The target is a thioesterase domain-containing protein from Actinomycetes.

Target sequence: MWADDRASRDLGMEATTVEVDHAVVRMTVTDSMVNGHAIAHGGFIFTLADSAFALACNSRGQLTVAAGADVAFVTSARLGDVLVADARQRTTYGRSGITDVTVTRESDGAVVAEFRGRSRSLPPR

Starting antibody Fv, numbered sequentially along each chain: VH: EVQLVQSGAEVKKPGSSVKVSCKASGGAFELYAFSWVRQAPGQGLEWMGGIIPLYGTANYAQKFQGRVTITADESTSTAYMELSSLRSEDTAVYYCARSLLLFGPQDFKSWGQGTLVTVSS VL: NFMLTQPHSVSESPGKTVTISCTRSSGSIPRYGAYWYQQRPGSAPTTVIYRENKRASGVPDRFSGSIDSSSNSASLTISGLKTEDEADYYCQSYDSSLMVVVFGGGTKLTVL

All structures and outcomes here come from comparing computer predictions, and none was measured.

The first mutant, VL p.Arg31Ser + p.Ser96Arg, ranks far worse than the start. Before the edits, the backbone of VL Arg31 hydrogen-bonds to target Arg6, and VL Ser96 hydrogen-bonds to target Asp4. Afterward, the antibody cannot be placed reliably on the target, so there are no new contacts to read, and either edit could be responsible. The start remains the parent sequence, the best design so far and the base for the next edit.

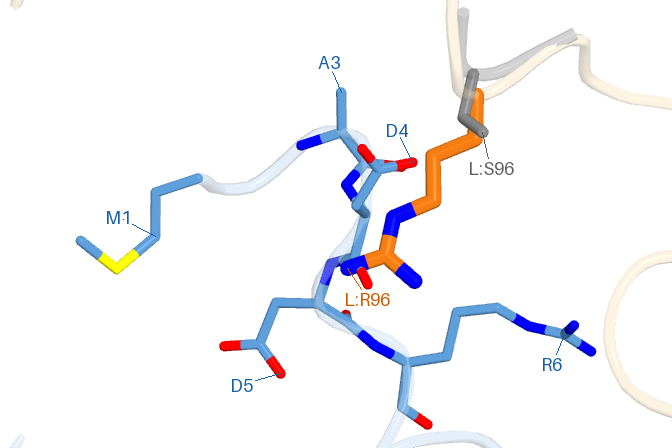
VL p.Ser96Arg overlaid on the parent sequence's pose near target Asp4 and Arg6, with the old side chain in gray, the new one in orange and target residues in blue. Only one of the repeated predictions is pictured each time, with dashes for its possible hydrogen bonds; the text counts only contacts that most of the models share.

With VL p.Arg31Trp alone, predicted binding is much weaker, and the pose is again uncertain. The bond to target Arg6 uses this CDR-L1 residue's backbone, which tryptophan also offers, so the side chain may matter indirectly. A flexible, positive arginine might suit the acidic surroundings of target Asp4 and Asp10 better than a bulky ring does.

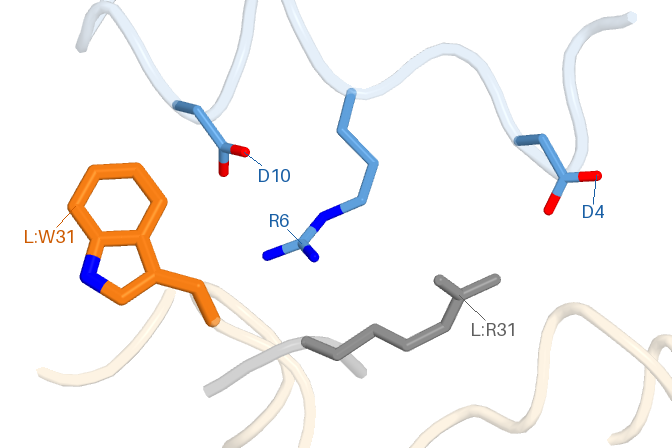
VL p.Arg31Trp overlaid on the parent sequence's pose, with target Asp4, Arg6 and Asp10.

Pairing VH p.Leu100Arg + VL p.Tyr50His gives a far poorer predicted binder. In the parent sequence, VH Leu100 rests against the hydrophobic target residues Val18 and Leu55, while VL Tyr50 both touches and hydrogen-bonds to target Glu14. The mutant has no dependable pose. Arginine would bring a charge to a greasy patch, and the shorter histidine might not reach Glu14, but their effects cannot be separated.

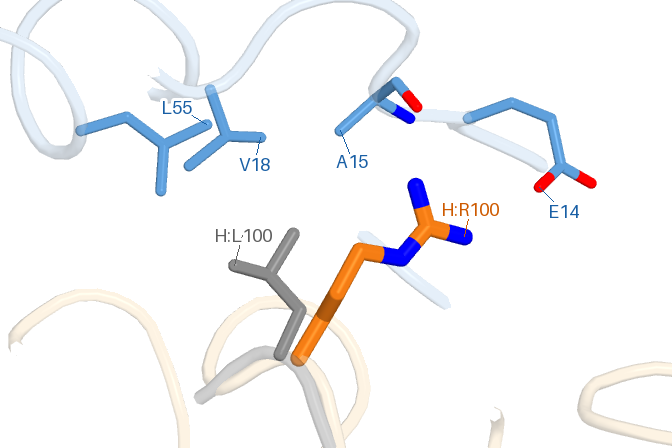
VH p.Leu100Arg superimposed on the parent sequence's pose, near target Glu14, Val18 and Leu55.

For VL p.Met99Asn, in CDR-L3, the predicted effect is negative. The methionine has no consistent target contact at this stage, yet replacing it with a smaller, polar residue leaves the complex without a trustworthy pose. The contacts do not explain why.

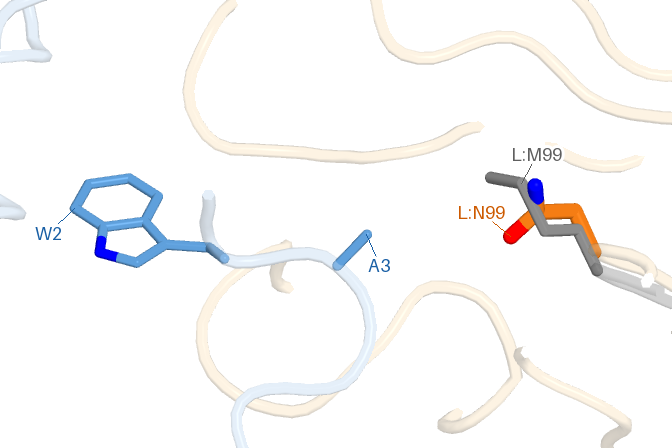
VL p.Met99Asn beside target Trp2 and Ala3.

Next comes VH p.Gln106Ser, and the modelled interaction gets stronger. Both glutamine and serine only graze target Arg9, so the visible changes lie elsewhere: VH Asn59 gains a contact with target Trp2, and VH Ala28 loses one with target Ser59. A smaller residue in CDR-H3 may let the antibody settle a little differently. This edit joins the parent sequence.

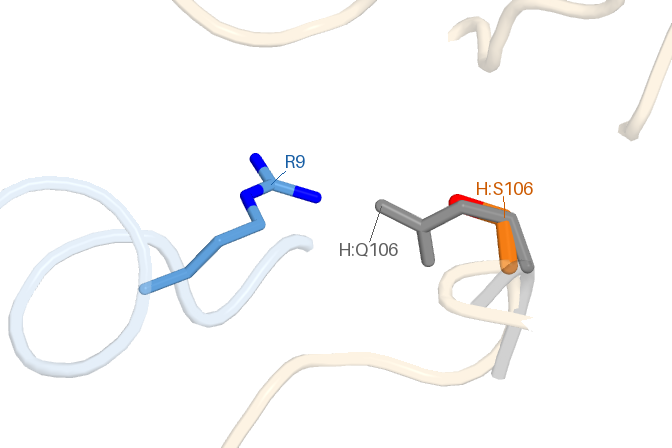
VH p.Gln106Ser next to target Arg9.

In the same loop, VH p.Phe103Glu makes predicted binding far weaker. The phenylalanine ring nestles among target Ser8, Arg9, Met13, Glu14 and Ala15. Glutamate hydrogen-bonds to the Ala15 backbone, but gives up most of that packing and sets its negative charge against Glu14. The salt bridge from VL Arg51 to target Glu14 also disappears, as does the contact between VH Leu100 and target Leu55. Lost packing and charge repulsion probably outweigh the new bond.

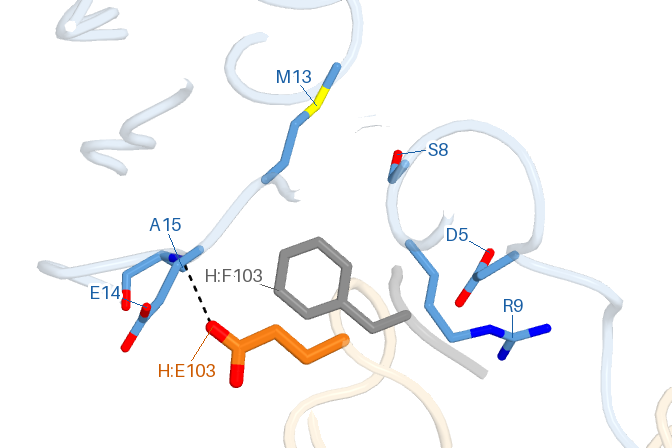
VH p.Phe103Glu among target Ser8, Arg9, Met13, Glu14 and Ala15.

The CDR-H1 mutant VH p.Ala28Lys ranks far worse than the parent sequence. The alanine now lies against Val18 and Glu19 on a target strand, whereas lysine yields no reliable placement. A positive charge near Glu19 might look attractive, but the long side chain may not fit where a methyl group does.

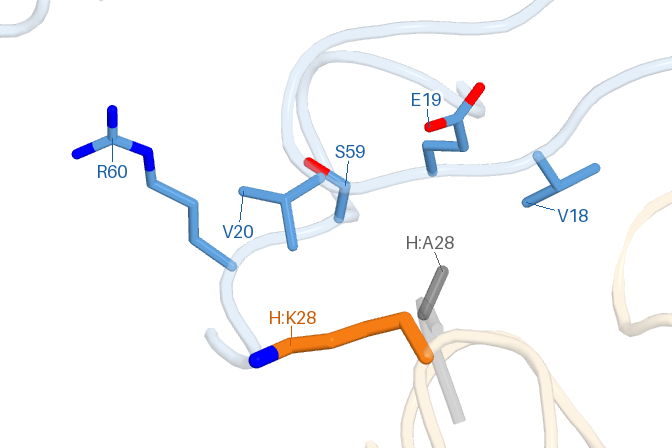
VH p.Ala28Lys near target Val18, Glu19, Ser59 and Arg60.

The combination VL p.Tyr32His + p.Met99Asn is a better predicted binder. Histidine keeps the tyrosine's contact with target Asp10. VL Met99, which by now touches target Trp2 and Ala3, gives way to an asparagine whose backbone hydrogen-bonds to Trp2. Elsewhere, VL Tyr94 gains a hydrogen bond to that tryptophan, VH Pro105 meets target Ala3, and the VH Phe103 backbone bonds to target Arg9.

A closer fit around the target's N-terminus is a plausible explanation, but neither edit can take the credit alone. The asparagine ranks worse by itself in the starting design, so its effect may depend on the surrounding sequence. Both edits are carried forward.

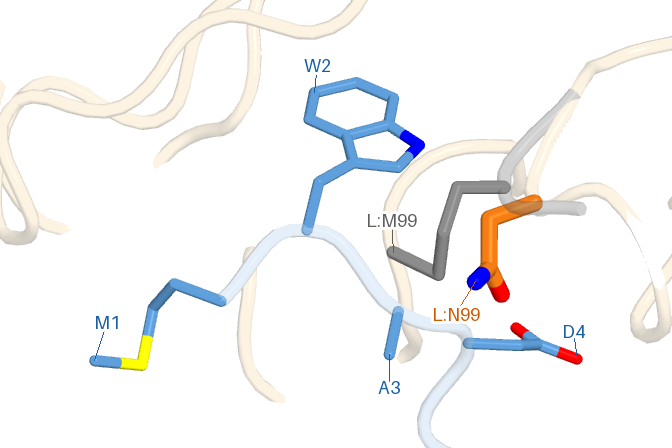
VL p.Met99Asn with target Met1, Trp2, Ala3 and Asp4.

With VH p.Glu30Asn, predicted binding is stronger. The old and new residues both sit against Gly61 in a target loop, so the contacts offer no clear reason. Perhaps a shorter, neutral amide is easier to hold there, since glycine has no side chain to balance a charge. The parent sequence takes on this edit too.

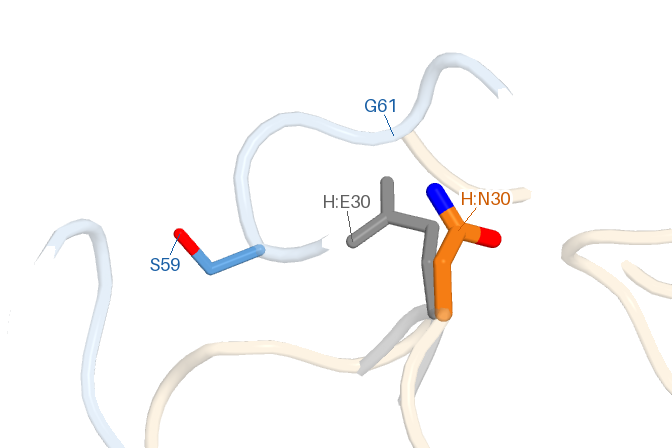
VH p.Glu30Asn beside target Ser59 and Gly61.

In CDR-H2, VH p.Leu54Val weakens the modelled interaction. Leucine spans target Asn58, Gly61, Gln62 and Leu63, where a helix runs into a loop, but valine touches only Leu63. Both are hydrophobic, which suggests that the position needs leucine's extra reach.

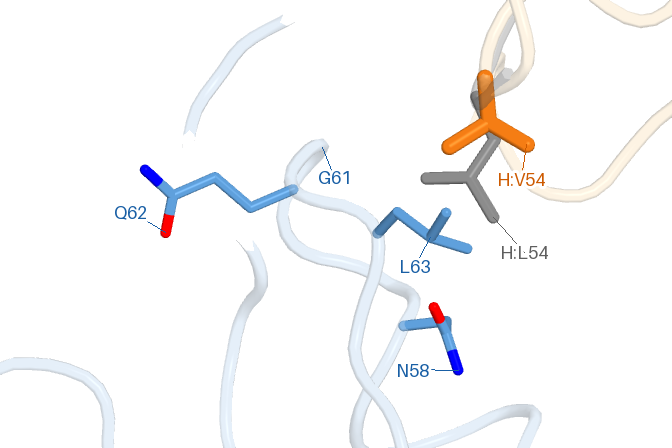
VH p.Leu54Val with target Asn58, Gly61, Gln62 and Leu63.

The mutant VH p.Pro105Met ranks about level with the parent sequence. Proline lies along target Trp2, Ala3 and Asp4, while methionine keeps only Ala3, and VH Trp47 and Asn59 lose touch with target Trp2. In exchange, hydrogen bonds form between the backbones of VH Ala28 and target Val18, and from VH Tyr55 to the target Trp2 backbone. Gains and losses seem to cancel, and proline stays.

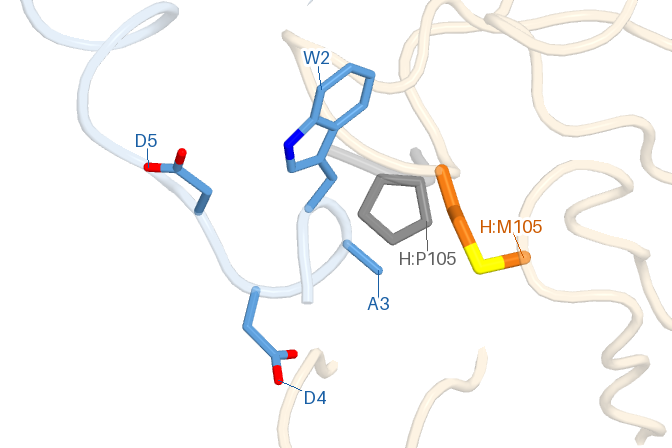
VH p.Pro105Met alongside target Trp2, Ala3, Asp4 and Asp5.

After VL p.Pro30Gly, predicted binding is essentially unchanged. Neither the rigid proline nor the flexible glycine does more than brush target Arg6. Backbone hydrogen bonds appear from VL Arg31 to target Arg6 and from VH Ala28 to target Val18. Meanwhile, VH Phe103 loses its bond to target Arg9, and VH Pro105 parts from target Ala3 and Asp4. This looks like another even trade, and the edit is not kept.

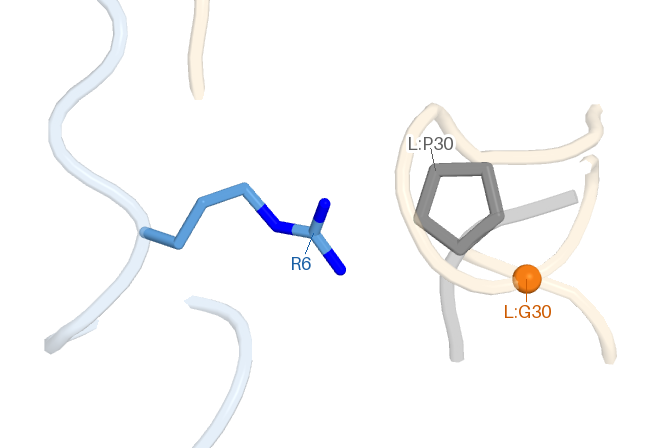
VL p.Pro30Gly near target Arg6.

Back in CDR-H3, VH p.Pro105Tyr makes a poorer predicted binder. Tyrosine finds no lasting contact to replace proline's hold on target Trp2, Ala3 and Asp4, and the antibody shifts on the target. Some new contacts form, but VH Trp47, Ile52 and Asn59 all lose target Trp2. Since methionine is tolerated here, the trouble is probably the bulky, rigid ring more than the loss of proline.

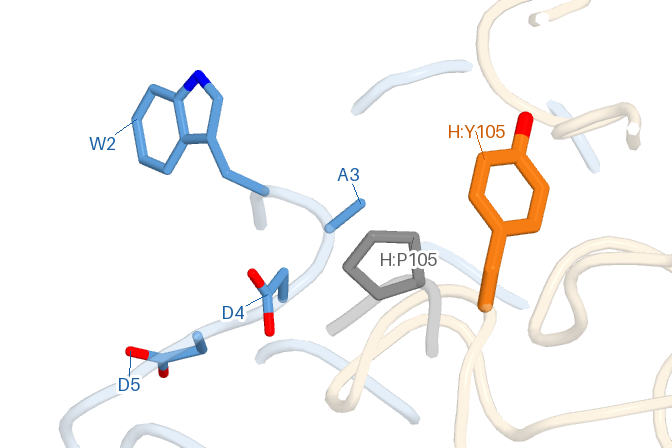
VH p.Pro105Tyr alongside target Trp2, Ala3, Asp4 and Asp5.

For VL p.Asn99Asp, the predicted effect is roughly neutral. Asparagine touches target Ala3 and bonds through its backbone to target Trp2, whereas aspartate simply rests against Trp2. The two are nearly the same shape, and the site appears to tolerate the added charge. The parent sequence keeps asparagine.

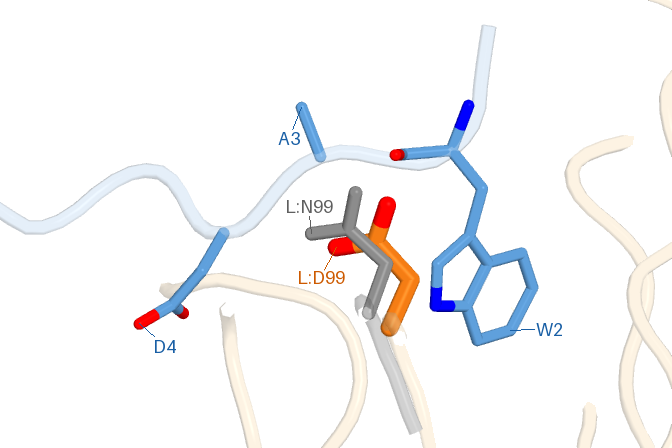
VL p.Asn99Asp next to target Trp2, Ala3 and Asp4.

The best design overall carries VH p.Glu30Asn + p.Gln106Ser and VL p.Tyr32His + p.Met99Asn. It ranks far better than the start, and its interface is predicted with confidence.

Final sequence: VH: EVQLVQSGAEVKKPGSSVKVSCKASGGAFNLYAFSWVRQAPGQGLEWMGGIIPLYGTANYAQKFQGRVTITADESTSTAYMELSSLRSEDTAVYYCARSLLLFGPSDFKSWGQGTLVTVSS VL: NFMLTQPHSVSESPGKTVTISCTRSSGSIPRHGAYWYQQRPGSAPTTVIYRENKRASGVPDRFSGSIDSSSNSASLTISGLKTEDEADYYCQSYDSSLNVVVFGGGTKLTVL

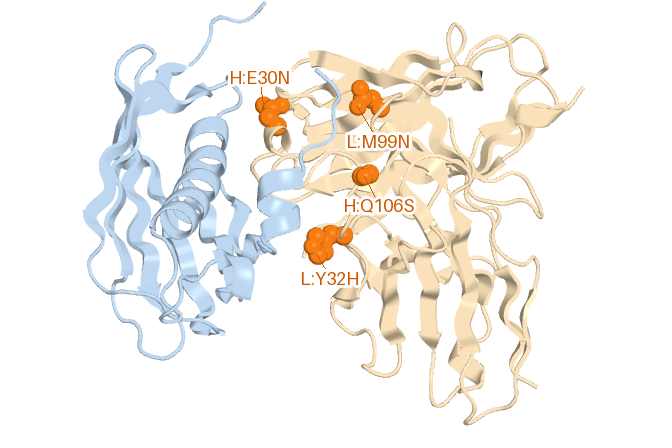
The whole final complex, with the target in pale blue, the binder in pale orange and the side chains that differ from the start as orange spheres.

Against this target, the predictions favor a hydrophobic center. VH Leu31 and Leu100 cover target Val18 and Leu55, with VH Leu102 also meeting the latter. The ring of VH Phe103 fits between target Ser8 and Arg9 and the stretch from Met13 to Ala15, and VH Leu54 is long enough to reach from target Asn58 to Leu63. Beside this center, target Glu14 takes a hydrogen bond from VL Tyr50 and salt bridges from VL Arg51 and VH Lys109. Target Trp2 is cradled by VH Trp47, Ile52, Asn59 and Pro105, with hydrogen bonds from VL Tyr94 and the VL Asn99 backbone.

Around the rim, the predictions favor compact, neutral residues at VH Ala28, Asn30 and Ser106, a retained VL Arg31, and VL His32 together with asparagine or aspartate at VL 99. They argue against charge in the hydrophobic center, especially an acid beside target Glu14, and against a shorter side chain at VH 54, lysine at VH 28, or a large aromatic ring at VH 105 or VL 31.